The target is 3-oxoacyl-ACP synthase from the Bacillus cereus group, possibly a single domain of it.

Target sequence: MLEDQNKVNKPILTNASKERIQQSLQQSLQYNEEIFLSYYRNGYLHHLYITVTSIDPGNKSIHCLDAYGSHVQFKFEELIDIK

Starting antibody Fv, numbered sequentially along each chain: VH: QVQLPESGPRLVKPSETLSLTCSVSGEPVKGRKKNWTWIRQHPGKGLEWIGNIARYDQAIYSPSLKTRLTISIDTSKNQFYLRLNSATAADTAVYYCARVEFLILEPGVETPVMDVWGQGTTVTVSS VL: DIVMTQSPLSLPVTPGEPASISCRSSQSLLYSDGNSDLDWYLQKPGQSPQLLIYLASKRFSGVPDRFSGSGSGTYFTLKISRVEAEDVGVYYCMQSLQFPYTFGQGTKVEIK

Here is the predicted structure of the unmutated complex.
Amino acid sequence: MLEDQNKVNKPILTNASKERIQQSLQQSLQYNEEIFLSYYRNGYLHHLYITVTSIDPGNKSIHCLDAYGSHVQFKFEELIDIK
Amino acid sequence: QVQLPESGPRLVKPSETLSLTCSVSGEPVKGRKKNWTWIRQHPGKGLEWIGNIARYDQAIYSPSLKTRLTISIDTSKNQFYLRLNSATAADTAVYYCARVEFLILEPGVETPVMDVWGQGTTVTVSS
Amino acid sequence: DIVMTQSPLSLPVTPGEPASISCRSSQSLLYSDGNSDLDWYLQKPGQSPQLLIYLASKRFSGVPDRFSGSGSGTYFTLKISRVEAEDVGVYYCMQSLQFPYTFGQGTKVEIK
């Protein structure tokens, strides 16, 4: 169980930032391009290198392969930034 | 061509630390999508995955070994390492290092495979 | 952990004849891309393992076309259409869907 004492508020995204994230996800999926994801989960900001393997609009989620070789999933609402 | 020779002591006493080195030649050990793994094979038995280390020097470990295990990278020597603390006879095995390659088939289809392996090094844990 | 179970564990073969090895996983290996994350490795006598098949059915570069993989979900098969002497060794299936990566027990193929 992660410690609650150092939780942070969820960053607020502009529509422009959301559009940039969506474009980065599509590029990662189309070209198998590794990207650096910042995501908010359980009160913390996390970072991970991932490659998008599918975008699921119905479940508002993405499926990814991370740099360790693990399959991971994120909800759209968790996505904060991509570099 | 990529080669991954393993090295380290062949005999380790119980309770001591098992330490192995994988020397990477033919490509840099660190970088985009670089991923390296340790696998072991117990006498007369099959293969067991130990852990992976990725480009940013963080590792993920087999849950059964996690509390005793450290995998690390030294970019200047182009090597990565295995340390297994508190060795027991159950750690006697042939240890392999291997490259994890992310094979790309088409957009959205990419899979990790172990495409290059070292020759293996036998470590015996015995008093 | 996903348990991988191979059958048979020992497979004596006659050169020129077909061989078949099965692998069953305790959970589906199907990923959202429609592929199953199942690989086959061969460890020839005195050698390190080498990759043969990935994503259940894709031959790795340089692997002869007498090797084929099939299956999806929880049941997978490796076939050798005509066994050659160089094909002896221990065959392992492995799942890469999730950590820990896990191997089957191995199938020893030997000339009888």

All structures here are models, and every effect on binding is a computed estimate that no experiment has tested.

## Step 1: Three heavy-chain loops

Q: Are heavy-chain R32Y, Y56D and G108V together predicted to strengthen or weaken binding?

A: Predicted to weaken it greatly. Originally, heavy-chain R32 hydrogen-bonds to the backbone of target E34, Y56 rests against target Y49, and G108 bonds through its backbone to target L29 and N32. The variant cannot be placed reliably. Valine may crowd the glycine's site, and aspartate may repel target E34, but neither is tested alone.

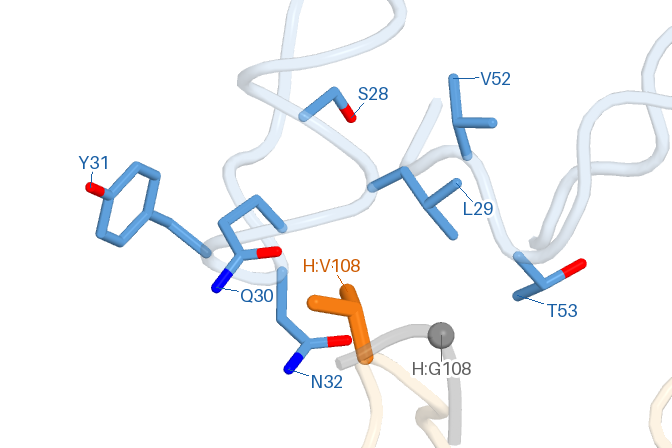
Heavy-chain G108V laid onto the earlier pose near target L29 and N32, with the old side chain gray, the new orange and target residues blue. Each close-up shows one of several predicted models, with close polar atoms joined by dashes; the text follows the consensus of the predictions, so the two can differ.

## Step 2: Both CDR3 loops

Q: In your view, are heavy-chain F102N and E110D with light-chain F99L a gain or a loss for binding?

A: Seemingly a large loss. Heavy-chain F102 covers target L65 and G69, E110 also meets target L65, and light-chain F99 lies across target Y68, G69 and S70. Shortening all three side chains plausibly strips away nonpolar contact, and no dependable pose emerges.

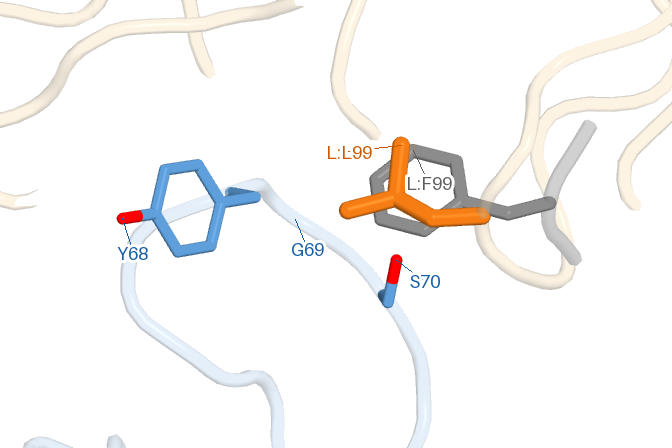
Light-chain F99L beside target Y68, G69 and S70.

## Step 3: Two charges and a glycine

Q: Do heavy-chain R55K and G108T with light-chain D37G push predicted affinity up or down?

A: Far down. Heavy-chain R55 forms a salt bridge with target E34 and touches target Y49, while light-chain D37 only grazes target H71. Lysine keeps the charge but offers fewer hydrogen bonds, and threonine, like valine earlier, may cramp the loop at heavy-chain 108. With the variant's placement uncertain, these remain guesses.

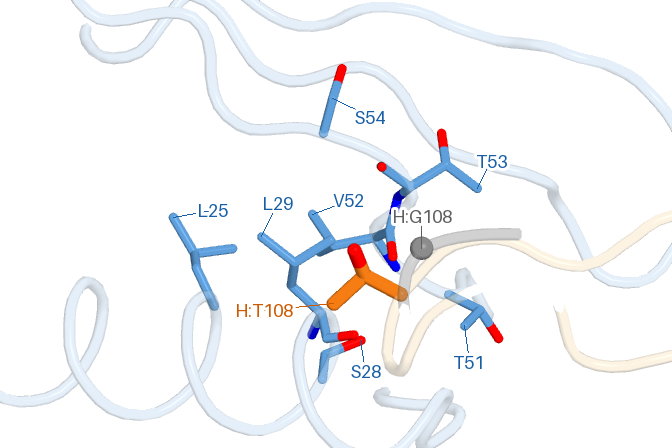
Heavy-chain G108T laid onto the earlier pose near target L29 and T53.

## Step 4: Heavy-chain 102

Q: Does heavy-chain F102I compromise modelled recognition of the target?

A: Yes, severely in the model. The ring's contacts with target L65 and G69 give way to an unresolved pose. Isoleucine is also hydrophobic, so greasiness alone seems insufficient in this particular design.

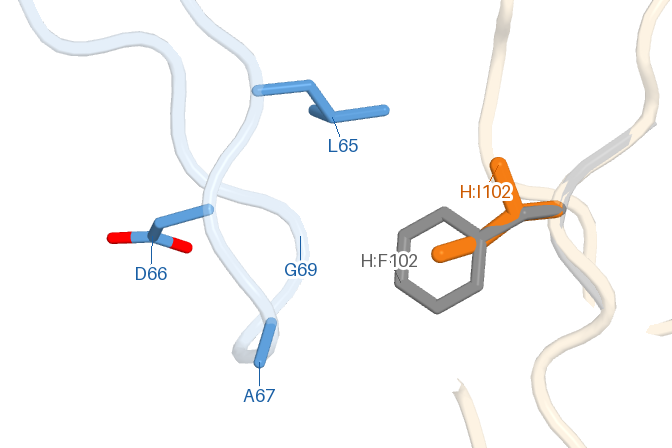
Heavy-chain F102I laid onto the earlier pose near target L65 and G69.

## Step 5: Three nonpolar positions

Q: With heavy-chain I60V and P112G and light-chain L97I, is the binder expected to bind more tightly than the best design so far?

A: No; predicted binding is weaker. Heavy-chain I60 had met target Y68, P112 had met target L65 and G69, and the light-chain L97 backbone had bonded to target H71. The antibody now sits differently: heavy-chain V60 has no consistent partner, G112 skims target P57, and light-chain I97 brushes target K60. Smaller side chains and a looser loop may undermine the original fit.

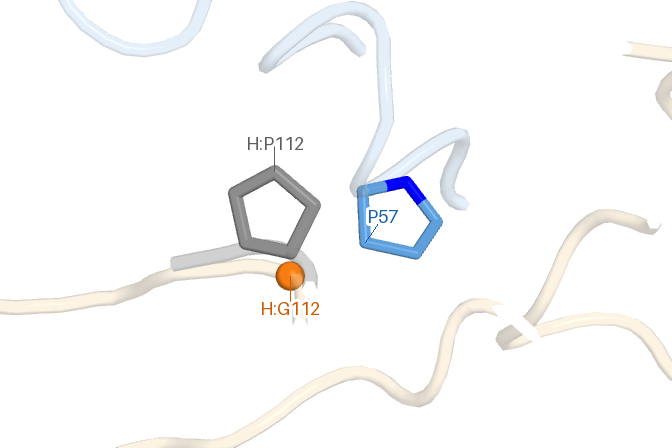
Heavy-chain P112G near target P57, with the old binder laid onto the new pose.

## Step 6: Heavy-chain 59

Q: Is heavy-chain A59E likely to strengthen binding?

A: No, it is predicted to weaken it sharply. Alanine and glutamate both make only glancing contact with target Y68, so the contacts do not explain the drop. A long, charged side chain may be awkward here.

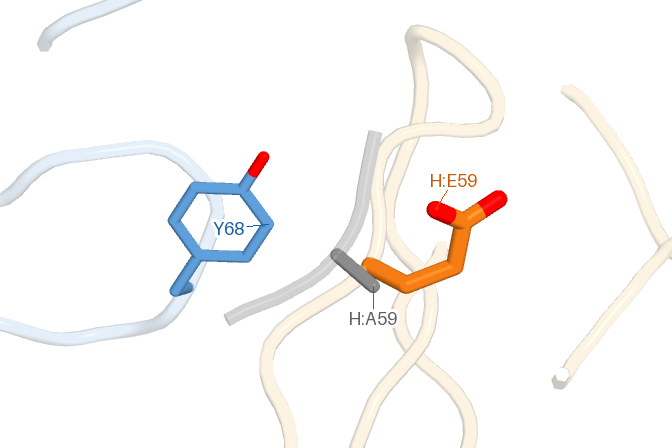
Heavy-chain A59E beside target Y68.

## Step 7: Around target Y68

Q: Are heavy-chain N35A and I60F with light-chain F99P predicted to strengthen or weaken binding?

A: Predicted to weaken it greatly. Heavy-chain N35 bonds to the backbone of target A67 and Y68, while heavy-chain I60 and light-chain F99 both touch target Y68. Removing an amide, adding bulk and exchanging an aromatic ring for proline may disrupt this pocket together. No trustworthy pose remains.

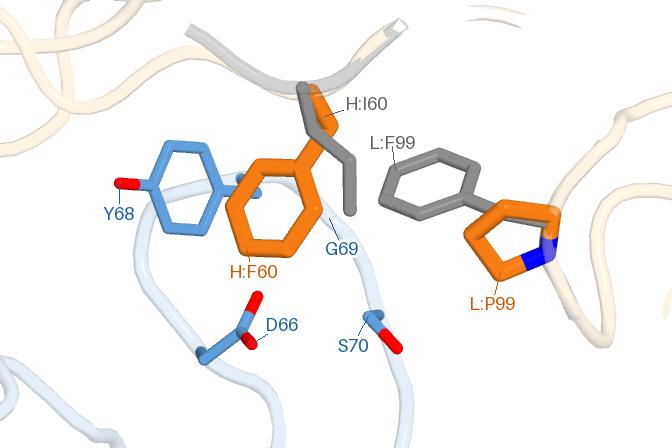
Light-chain F99P and heavy-chain I60F laid onto the earlier pose near target Y68, G69 and S70.

## Step 8: Heavy-chain 54

Q: Would you call heavy-chain A54N a gain or a loss for predicted binding?

A: Seemingly a gain, and it carries forward. Alanine touches target A67 and Y68, whereas asparagine touches only A67. Nearby, heavy-chain K33 gains a hydrogen bond to target T51, and Y56 gains one to target E34. Heavy-chain N52 loses its bond to target Y68, and K33 and R55 lose contact with target E34 and Y49, respectively. The benefit probably comes from this rearrangement of neighbors.

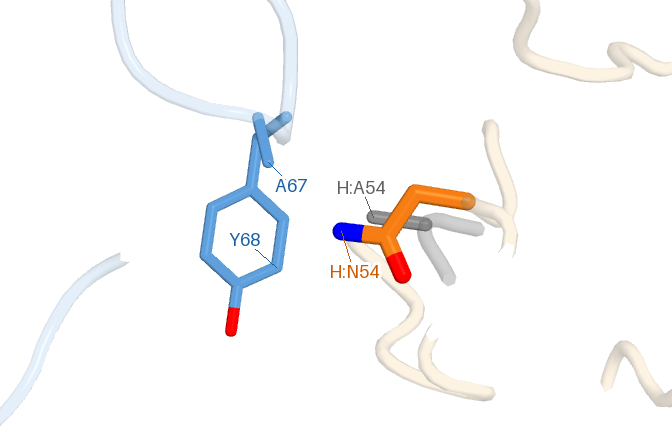
Heavy-chain A54N beside target A67 and Y68.

## Step 9: CDR-H2 and CDR-H3

Q: Do heavy-chain A59S, E110H and P112V push expected affinity up or down?

A: Up in the model, and all three are kept. The pose shifts, and heavy-chain 59 goes from grazing target Y68 to bonding with it through the binder's backbone. Where heavy-chain E110 met only target L65, H110 also contacts and hydrogen-bonds to target T53 and H71. Heavy-chain V112 sits against target G69, which proline by now only brushed. Histidine's flat, polar ring seems suited to this mixed strand surface, though the substitutions share the credit.

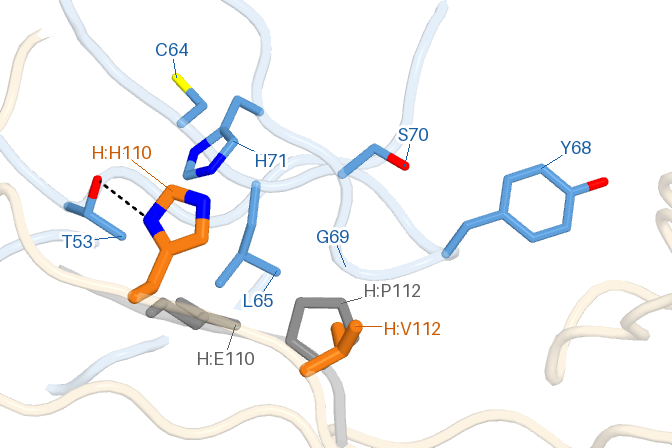
Heavy-chain E110H and P112V near target T53, L65, G69 and H71, with the old binder laid onto the new pose.

## Step 10: Heavy-chain 59 again

Q: Does heavy-chain S59V compromise predicted recognition?

A: No, it appears essentially unaffected, and serine stays. Valine retains the backbone bond to target Y68, although neighboring heavy-chain Q58 loses its own. A bond made by the backbone needs no hydroxyl, which may explain the tolerance.

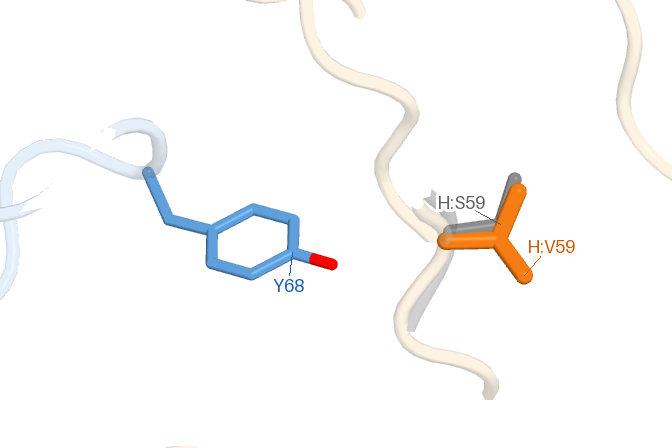
Heavy-chain S59V beside target Y68.

## Step 11: Heavy-chain 56

Q: Is the heavy-chain Y56H variant expected to bind more tightly than the best design so far?

A: Yes, tighter binding is predicted, and histidine is kept. It preserves tyrosine's hydrogen bond to target E34 and its contacts with E34 and Y49, but lets go of target A67. Heavy-chain N52 newly touches target Y68. The smaller ring may fit better beside the target's acidic side chain.

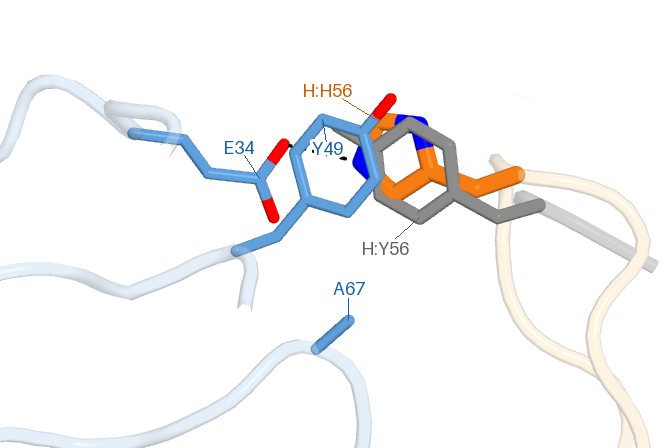
Heavy-chain Y56H among target E34, Y49 and A67.

## Step 12: Light-chain 37

Q: Is light-chain D37R likely to strengthen binding?

A: No, predicted binding is far weaker. Aspartate now hydrogen-bonds to target H71, and arginine keeps such a bond while pressing against the ring. However, light-chain Y31 loses its bonds to target H63 and Q73, and heavy-chain I104 leaves target N32. The longer, oppositely charged side chain probably unsettles its surroundings.

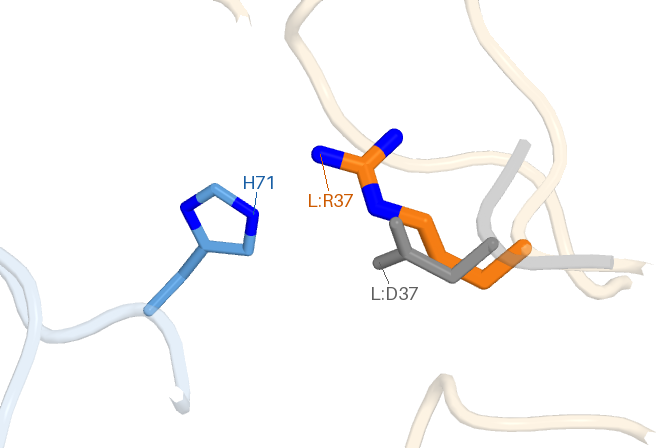
Light-chain D37R beside target H71.

## Step 13: Light-chain 96

Q: Is light-chain S96N predicted to strengthen or weaken binding?

A: Neither; predicted binding stays about the same, and serine remains. Neither side chain consistently reaches the target, so the amide presumably has little to offer.

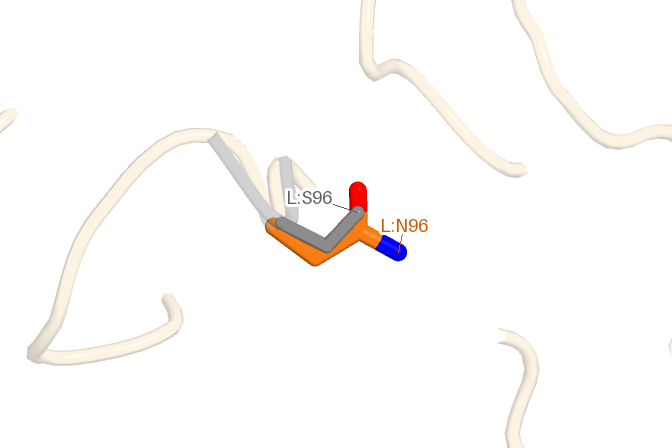
Light-chain S96N, with no target residue close enough to draw.

## Step 14: Heavy-chain 102 again

Q: Is heavy-chain F102V a gain or a loss for modelled binding?

A: Seemingly a wash, so phenylalanine stays. Its ring now spans target L65, A67, Y68 and G69, while valine retains just L65 and G69. The similar isoleucine fared far worse in the starting design. Perhaps the revised interface depends less on this ring, but the contacts do not settle it.

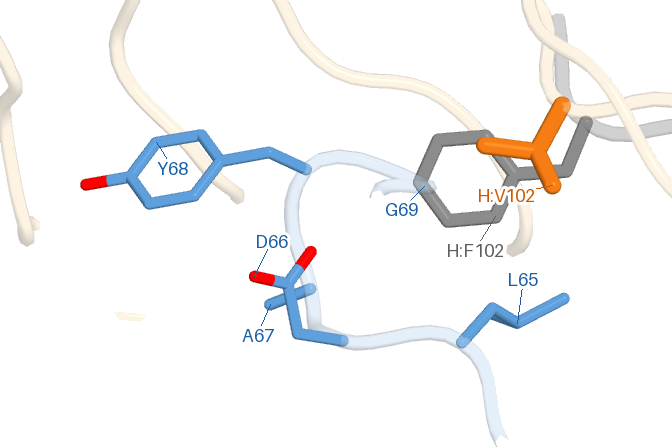
Heavy-chain F102V near target L65, A67, Y68 and G69.

## Step 15: Light-chain 32

Q: Does light-chain S32N push predicted affinity up or down?

A: Neither direction, it seems, and it is not kept. Serine skims target H63 and Q73, whereas asparagine hydrogen-bonds to Q73. Light-chain Y31 loses its packing against that residue, possibly cancelling the benefit.

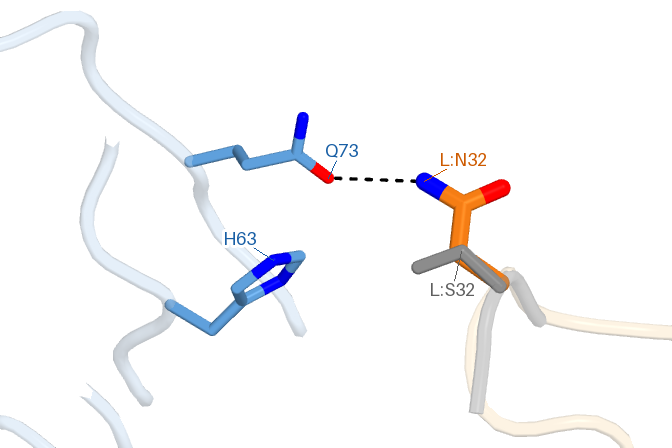
Light-chain S32N beside target H63 and Q73.

## What the predictions favor

The best design comes from step 11 and carries heavy-chain A54N, Y56H, A59S, E110H and P112V. Its interface is modelled with confidence, and its predicted binding is far better than at the start.

Final sequence: VH: QVQLPESGPRLVKPSETLSLTCSVSGEPVKGRKKNWTWIRQHPGKGLEWIGNINRHDQSIYSPSLKTRLTISIDTSKNQFYLRLNSATAADTAVYYCARVEFLILEPGVHTVVMDVWGQGTTVTVSS VL: DIVMTQSPLSLPVTPGEPASISCRSSQSLLYSDGNSDLDWYLQKPGQSPQLLIYLASKRFSGVPDRFSGSGSGTYFTLKISRVEAEDVGVYYCMQSLQFPYTFGQGTKVEIK

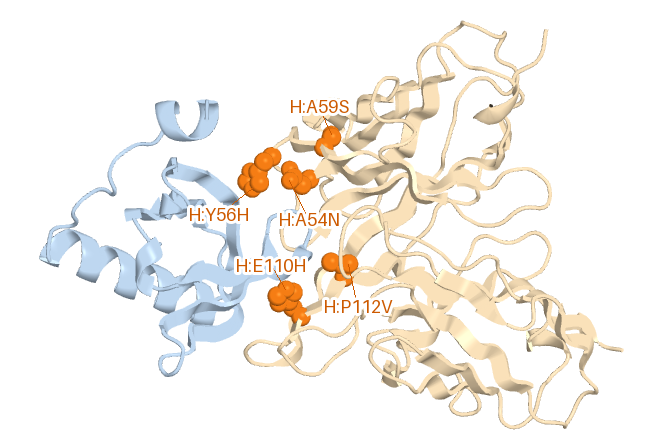
The final complex, with the target pale blue, the binder pale orange and changed side chains as orange spheres.

The predictions favor surrounding target Y68 with amides at heavy-chain 35, 52 and 54, backbone bonds from heavy-chain 58 and 59, and nonpolar side chains at heavy-chain 60 and light-chain 99. Target L65 and G69 suit hydrophobic cover from heavy-chain F102, I104 and V112. Polar rings suit the flanks: heavy-chain H56 joins the R55 salt bridge at target E34, heavy-chain H110 links target T53 and H71, and light-chain Y31 bonds to target H63 and Q73. Light-chain D37 supplies a short, acidic partner for target H71.

The models disfavor glutamate at heavy-chain 59, arginine at light-chain 37 and, at least in the starting design, isoleucine at heavy-chain 102. Heavy-chain G108 seems safest left alone, though its replacements are only tested in combination. An added contact is worth little if it costs the neighbors theirs.